# Shaping a minibinder for a Campylobacter Mop domain protein

The starting design was a helical minibinder of 74 residues, which sat with its third and fourth helices against the target, a Mop domain-containing protein from Campylobacter. Every complex described here was modeled, and every binding outcome is a prediction drawn from those models.

Target sequence: MNRILAKVVKIQENGALHKVNFSSQIGNLSLVSLDLNLKIDQEVTLGFKSSAVAIGRLNDDMLSYSNQIKVKIRSIEKGQILTKVVASVNQEFITSIITTDSANRLNLKVEENAVFLIKATDVFVVSYD

Starting design: QSLRELFKKFAAAKNSEEKEEIAEEVLDKMEKIGKENGLSAEDVLDVFGDELGNPQTFIKMMNLVEKYKKKRKQ

Computed backbone of the complex, before any changes:
Amino acid sequence: MNRILAKVVKIQENGALHKVNFSSQIGNLSLVSLDLNLKIDQEVTLGFKSSAVAIGRLNDDMLSYSNQIKVKIRSIEKGQILTKVVASVNQEFITSIITTDSANRLNLKVEENAVFLIKATDVFVVSYD
Amino acid sequence: QSLRELFKKFAAAKNSEEKEEIAEEVLDKMEKIGKENGLSAEDVLDVFGDELGNPQTFIKMMNLVEKYKKKRKQ
Repeated sequence: MNRILAKVVKIQENGALHKVNFSSQIGNLSLVSLDLNLKIDQEVTLGFKSSAVAIGRLNDDMLSYSNQIKVKIRSIEKGQILTKVVASVNQEFITSIITTDSANRLNLKVEENAVFLIKATDVFVVSYD
Repeated sequence: QSLRELFKKFAAAKNSEEKEEIAEEVLDKMEKIGKENGLSAEDVLDVFGDELGNPQTFIKMMNLVEKYKKKRKQ
């Protein structure tokens, strides 16, 4: 699981449905969730599963992912079925877990620039720190 | 008992002591699977933890797994 410290910068509400935008060390993030109790400038820890992180190309922003994070790949650990990719943005590390077949098809390389992709509905609040 | 059944038991458990016992048994199974696939127990839980039903239960299991891993290394 990935955990990122973030600050609330915008809140959009429609009934129980909330879309929240954050600033963080990995860039701007957004989530969509039910019944959040957040306020502007509040600091929180956001979480998202490493298995919910897709990997894409630079310059391909025509995707439905709301969270598109430019990263540098730091390690690739290939198992028989699953591959763990660790990448960095500034001083933060983000992990993606994809199938080994997908890692091979993408021809990922350590030190390569890539985009980590996370849906807004796959981000959640872990704690109100 | 299968990992899936243990996840269901964890979600249904009524007290923290019961949840902790289930999480420790889950940790043992996940460590075995992880070793065979080059993943940590936390990575296995990350991939397959959707069966816990909701994010709060998933976070709770993840925190217990991390706690017991640290305790075993000390």

The binder's helix 3 presented a row of acids. D43 formed a salt bridge with target K84, D50 formed another with target K49, and between them D46 hydrogen-bonded to the target backbone at M1, S50 and S51. Beside these, V47 and the loop residue L39 covered a hydrophobic patch made of target L82 and I97.

On helix 4, F58, I59 and M62 lay across a surface that included target M1, F124 and V126, while N63 and E66 engaged target R3.

## The faces of helices 3 and 4

The first variant combined S40T, F58Y, M62Y and K71E. F58 had rested against target M1, K49 and F124, and M62 against target M1; the other two had no steady partner. Together, the mutations were predicted to improve binding, and this became the best design so far.

Y58 kept the old contacts, while Y62 added a hydrogen bond to the backbone of target M1 and reached target R3. Elsewhere, D43 settled against target K84, and D46 lost some hydrogen bonds. A tyrosine at 62, able both to pack and to hydrogen-bond, was a plausible source of the gain, though it was not tested alone.

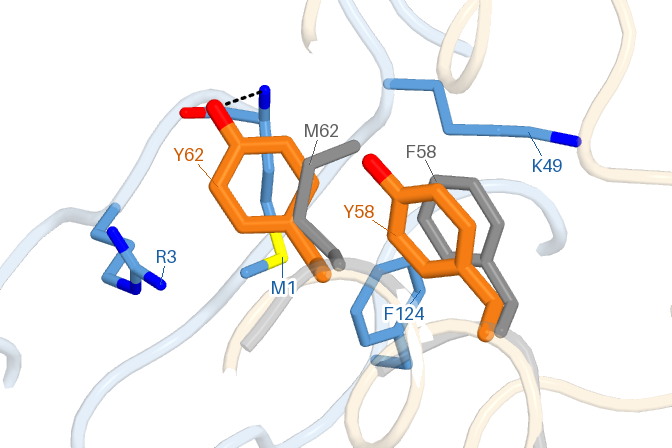
F58Y and M62Y beside target M1, R3, K49 and F124, with old side chains gray, new ones orange and target residues blue. Dashes in these pictures mark polar contacts in a single prediction; a bond that most other predictions lack is treated as absent in the text.

Next came L39F, D50E, P55L and Y58I. L39 had touched target L82, D50 had paired with target K49, and both P55 and Y58 had leaned on target F124. This set was predicted to impair binding severely. The binder had no reliable placement, perhaps because side chains were reshaped at several contact sites at once.

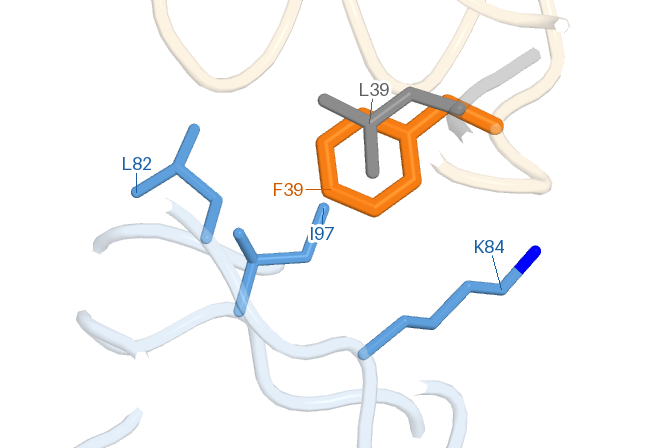
L39F with target L82, K84 and I97.

Another variant carried N37L, D46E, D50Y and Q56M. D46 had bonded to the target backbone at M1 and S50, D50 had bridged to target K49, N37 had grazed target G79, and Q56 had no partner. The prediction was a large impairment, with the pose left uncertain. Lengthening one acid and removing the other may have disrupted the polar contacts of helix 3.

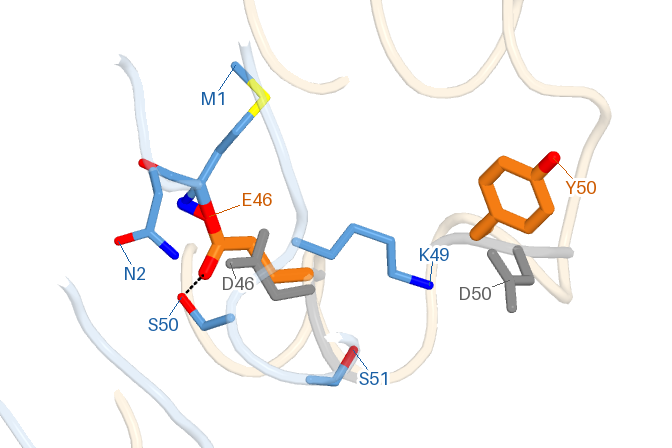
D46E and D50Y near target M1, K49, S50 and S51.

## Around target R3 and K49

G49E, Y62D and E66Y replaced a glycine that brushed target K49, the tyrosine on target M1 and R3, and the glutamate paired with that arginine. Binding was predicted to be greatly impaired. New salt bridges did form, from E49 to target K49 and from D62 to target R3, but position 62 lost its backbone hydrogen bond and Y66 found no lasting contact. The new charge pairs apparently could not repay those losses.

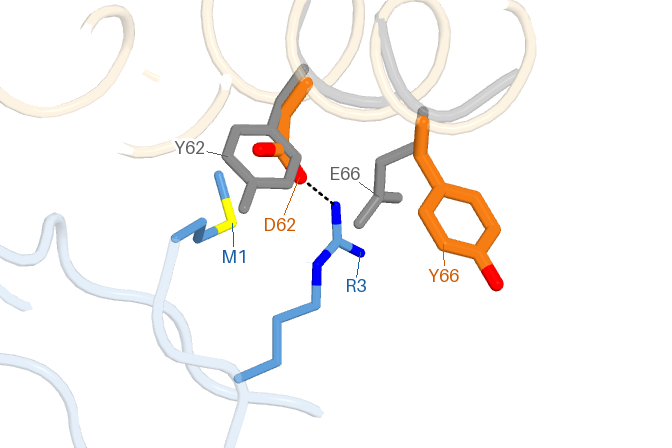
Y62D and E66Y beside target M1 and R3.

With N37T, D46K and E66D, the changes fell on the light contact with target G79, the hydrogen bonds around target S50 and the bridge to target R3. These were predicted to impair binding sharply, and no dependable pose emerged. Lysine at 46 probably suited the site poorly, since its side chain cannot accept hydrogen bonds and would bring positive charge near target K49.

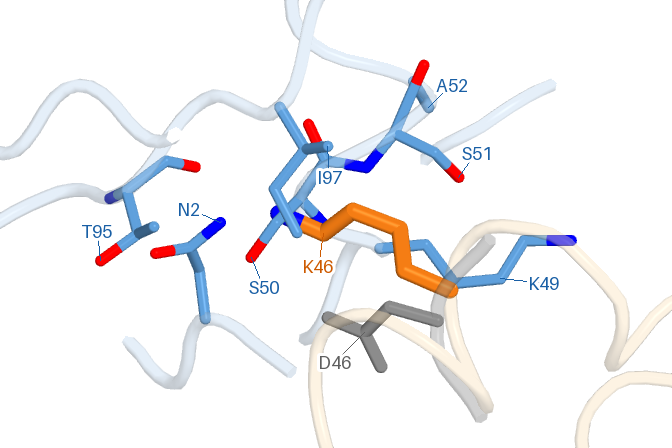
D46K, overlaid on the earlier design's pose, with target K49, S50 and S51.

L39Y, I59M and E66A altered the leucine on target L82, the isoleucine on target F124 and V126, and the partner of target R3. A heavy impairment of binding was predicted. Y39 gained a hydrogen bond to the backbone of target L82, and M59 extended to target M1. However, A66 made no steady contact, and D46 no longer rested on target K49. The missing salt bridge may have outweighed the additions.

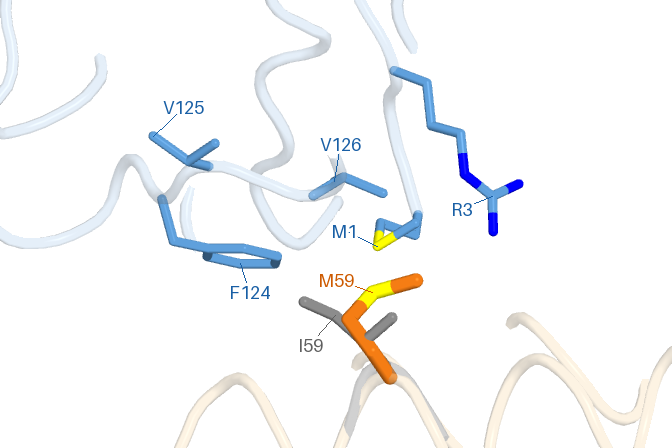
I59M among target M1, F124 and V126.

## Helix 3 and the target's serines

D43E, D46L and Q56L came together. D43 had lain against target K84 and I97, D46 had bonded to target M1, S50 and S51, and Q56 had been free. The variant was predicted to impair binding strongly and could not be placed with confidence. Leucine is close to aspartate in size, so the loss of hydrogen bonding was a likely contributor.

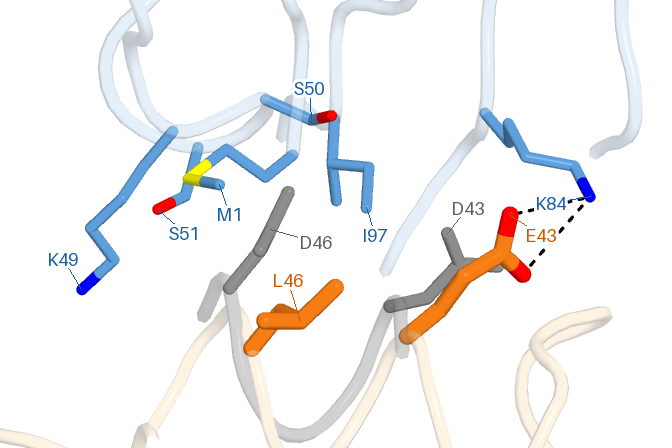
D46L and D43E with target K49, S50, S51, K84 and I97.

D46L appeared again with G49Y and I59L, at residues that had skimmed target K49 and covered target F124 and V126, respectively. Predicted binding was again badly impaired, with no trustworthy pose. Besides the missing carboxylate, a tyrosine in place of glycine may have crowded the interface.

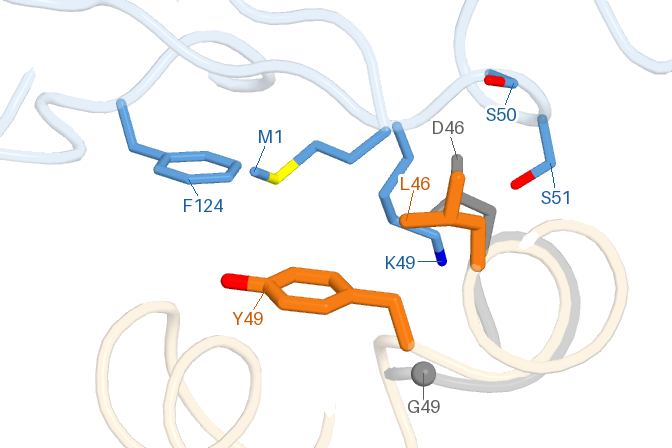
D46L and G49Y near target M1, K49, S50, S51 and F124.

The following variant made V47K, D50E, I59V and E66F. V47 had sat on target L82 and I97, I59 on target F124 and V126, and the two acids had paired with target K49 and R3. The mutations were predicted to impair binding by a wide margin. The pose was unresolved, but a charge on a hydrophobic patch and a lost partner for the arginine were both plausible costs.

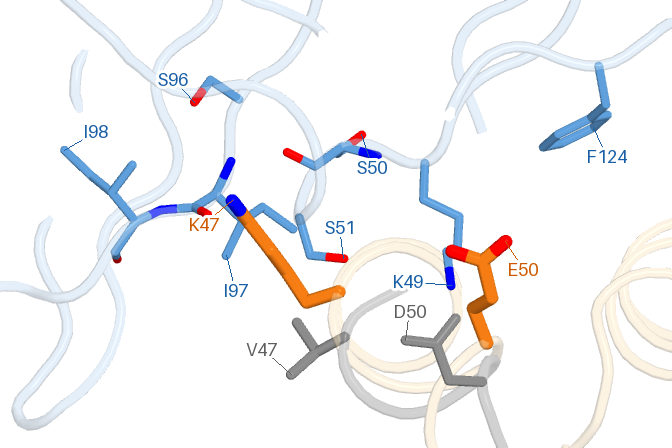
V47K and D50E, overlaid on the earlier design's pose, with target K49, S51 and I97.

D46Y, I59G, Y62Q and N63E changed the aspartate at the target's serines, the isoleucine on target F124 and V126, and two neighbors of target R3. Here the predicted impairment was large, and the binder found no clear position. Helix 3 presumably lost hydrogen bonds while helix 4 lost packing surface.

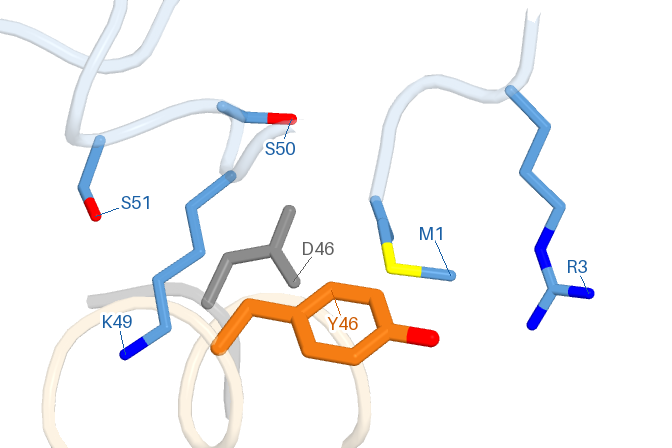
D46Y with target M1, R3, K49, S50 and S51.

## The rim near target F124 and positions beyond it

Of the residues changed by Q1M, P55T and K69V, only P55 had steadily touched the target, at F124. This combination was predicted to improve binding greatly, and all three mutations passed into the best design so far.

T55 lay against target F124 as the proline had, and the binder's new M1 and V69 made no steady contact, so the contacts did not explain the gain. Threonine might have eased the geometry at the start of helix 4, or the other mutations might have affected the binder's own fold.

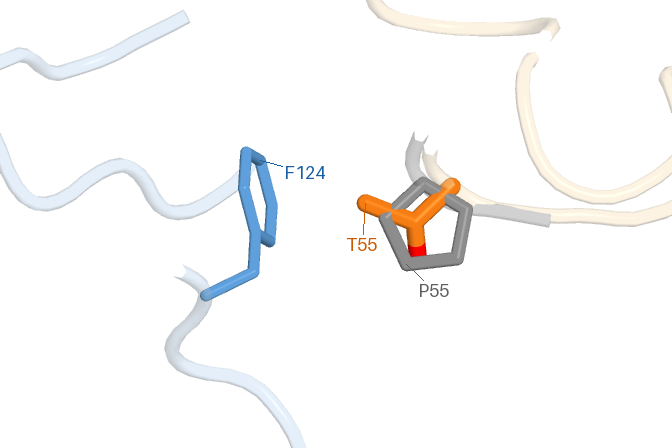
P55T beside target F124.

R4A, K60E and M61A all replaced binder residues without a steady target partner. They were predicted to impair binding and were not kept. The replacements made no lasting contacts either, which suggested an indirect effect, perhaps through overall charge or internal packing.

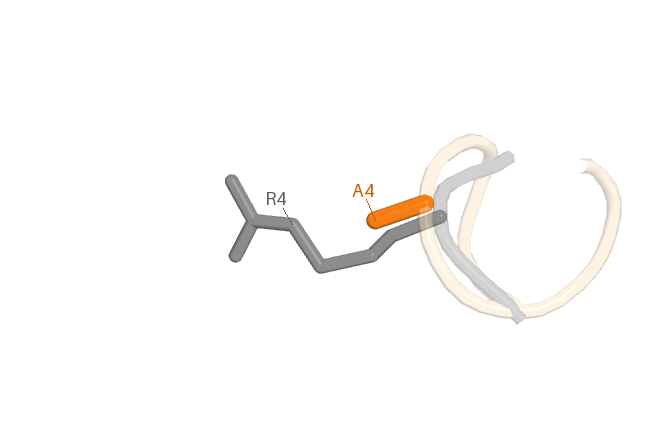
R4A on the binder, with no target residue near enough to be drawn.

## The contacts with target K84 and M1

D43R, D46G, Q56I and Y62F affected the partner of target K84, both residues bonded to the backbone of target M1, and the unengaged Q56. Binding was predicted to be severely impaired, and the placement was unreliable. Arginine would be expected to repel the target lysine, while glycine and phenylalanine offer no side-chain hydrogen bonds.

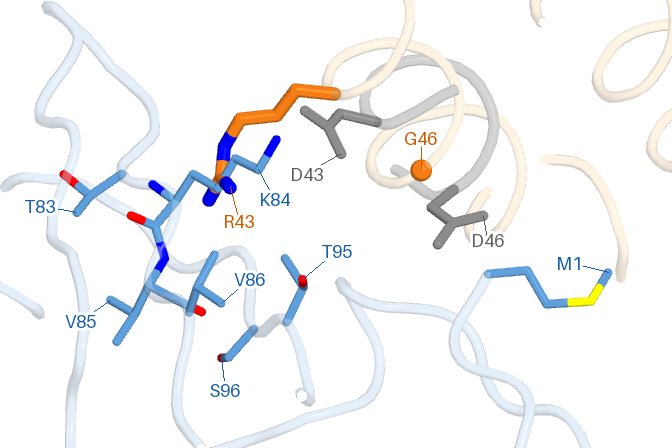
D46G and D43R, overlaid on the earlier design's pose, with target M1, K84 and T95.

Then came L39V, D43E, D50E and E66R, at residues that had met target L82, K84, K49 and R3, in that order. The models predicted a major impairment and gave no convincing pose. Setting an arginine opposite target R3 was one likely problem, and the longer acids may have fitted less well.

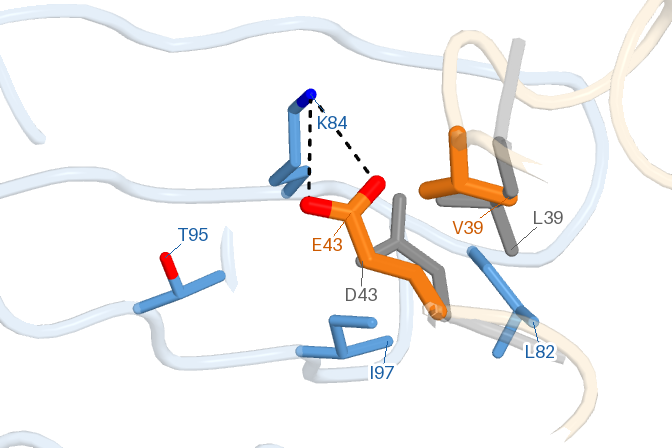
D43E and L39V with target L82, K84, T95 and I97.

Before N37M, G49Y, Q56F and Y62R, the tyrosine had held target M1 and R3. N37 had only grazed target G79 and L82, G49 had brushed target K49, and Q56 had no partner. These mutations were predicted to impair binding heavily, leaving the pose in doubt. Positive charge beside target R3 or added bulk at binder position 49 could have been responsible.

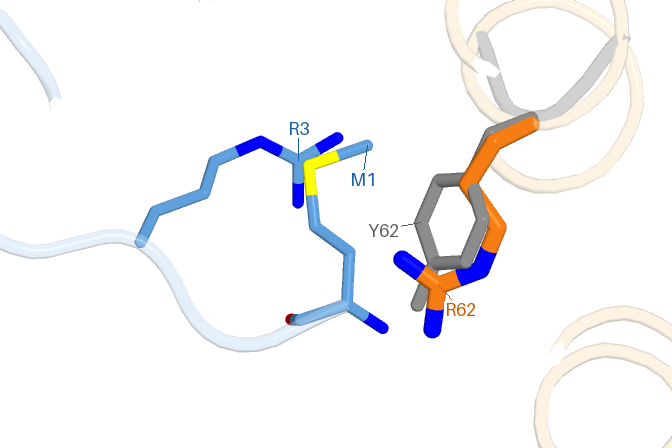
Y62R beside target M1 and R3.

N15T, E25V, N37A and D43E changed two residues without target contacts, the lightly touching N37, and the aspartate on target K84 and I97. The result was a large predicted impairment. E43 kept both the salt bridge and the packing, and A37 still skimmed target G79, but L39 lost its hold on target L82. The longer acid may have displaced the neighboring loop, although such modest contact changes explained the outcome only partly.

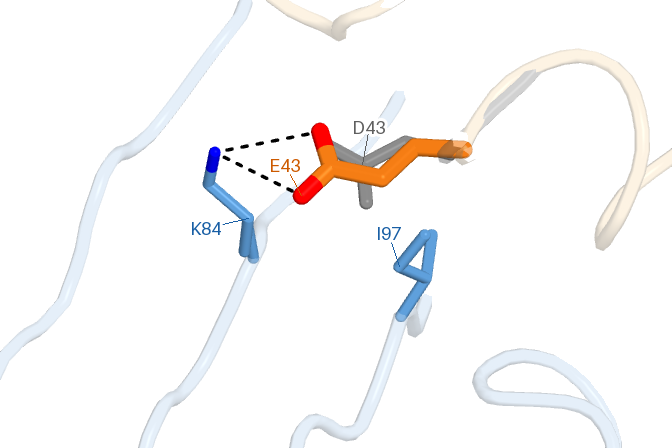
D43E with target K84 and I97.

## Along helix 4

N54D, Y58F, I59A and Y62K altered a free loop residue and three side chains that between them had covered target M1, R3, K49 and F124. The variant was predicted to impair binding drastically, and no firm pose was found. Likely causes included thinner packing over target F124 and a lysine facing target R3.

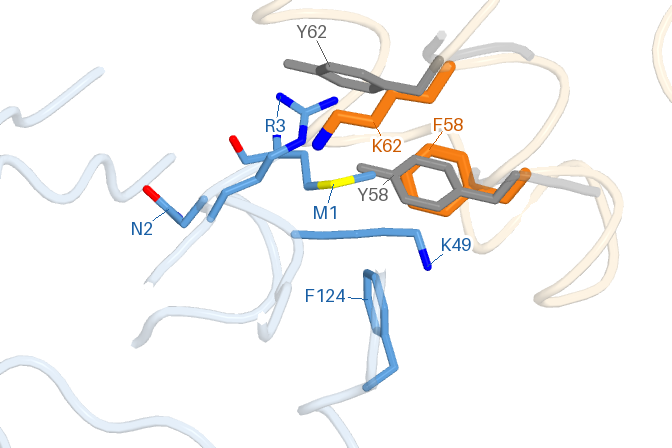
Y62K and Y58F, overlaid on the earlier design's pose, with target M1, R3, K49 and F124.

Another variant joined K19A, T55P, N63D and Y68L. T55 had touched target F124, N63 had hydrogen-bonded to target R3, and the others had no steady partner. Binding was predicted to be impaired, even though D63 formed a salt bridge with target R3 and P55 still met target F124. This fitted a preference for threonine over proline at 55, but neither that swap nor its reverse was made alone.

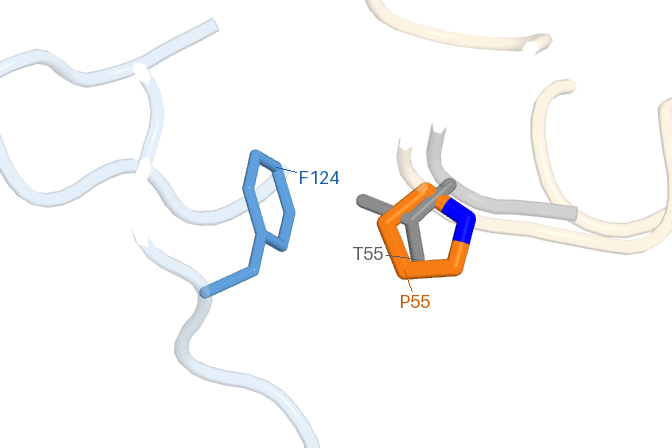
T55P next to target F124.

## The whole interface

The best design overall carried Q1M, S40T, P55T, F58Y, M62Y, K69V and K71E. Together they were predicted to improve binding greatly over the start, and the interface was modeled with confidence.

Final design: MSLRELFKKFAAAKNSEEKEEIAEEVLDKMEKIGKENGLTAEDVLDVFGDELGNTQTYIKMYNLVEKYVKERKQ

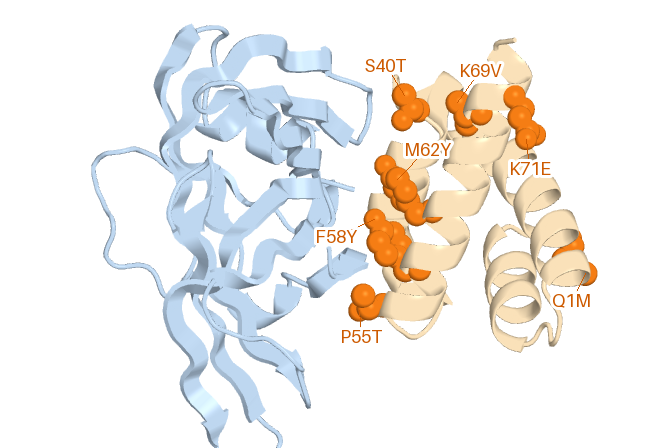
The final complex, with the target pale blue, the binder pale orange and side chains that differ from the start as orange spheres.

So what did this target want? Because mutations always came in groups, the preferences at single positions remained inferences. The predictions favored acids facing the target's basic residues: binder D43 at target K84, D50 at target K49 and E66 at target R3. They also favored aspartate at 46, hydrogen-bonded to target M1 and S50; every variant that replaced it lacked a reliable pose.

For packing, they favored the aliphatic L39 and V47 on the target's L82 and I97 patch, with T55, Y58 and I59 around target F124. Near target M1 and R3, they favored a tyrosine at 62, supplying both a ring and a hydrogen bond, alongside the polar N63.

The predictions went against variants that put positive charge near the target's lysines or arginine, changed the length of the interface acids, added bulk at binder position 49, or gave up E66 or Y62, even when new salt bridges appeared in exchange.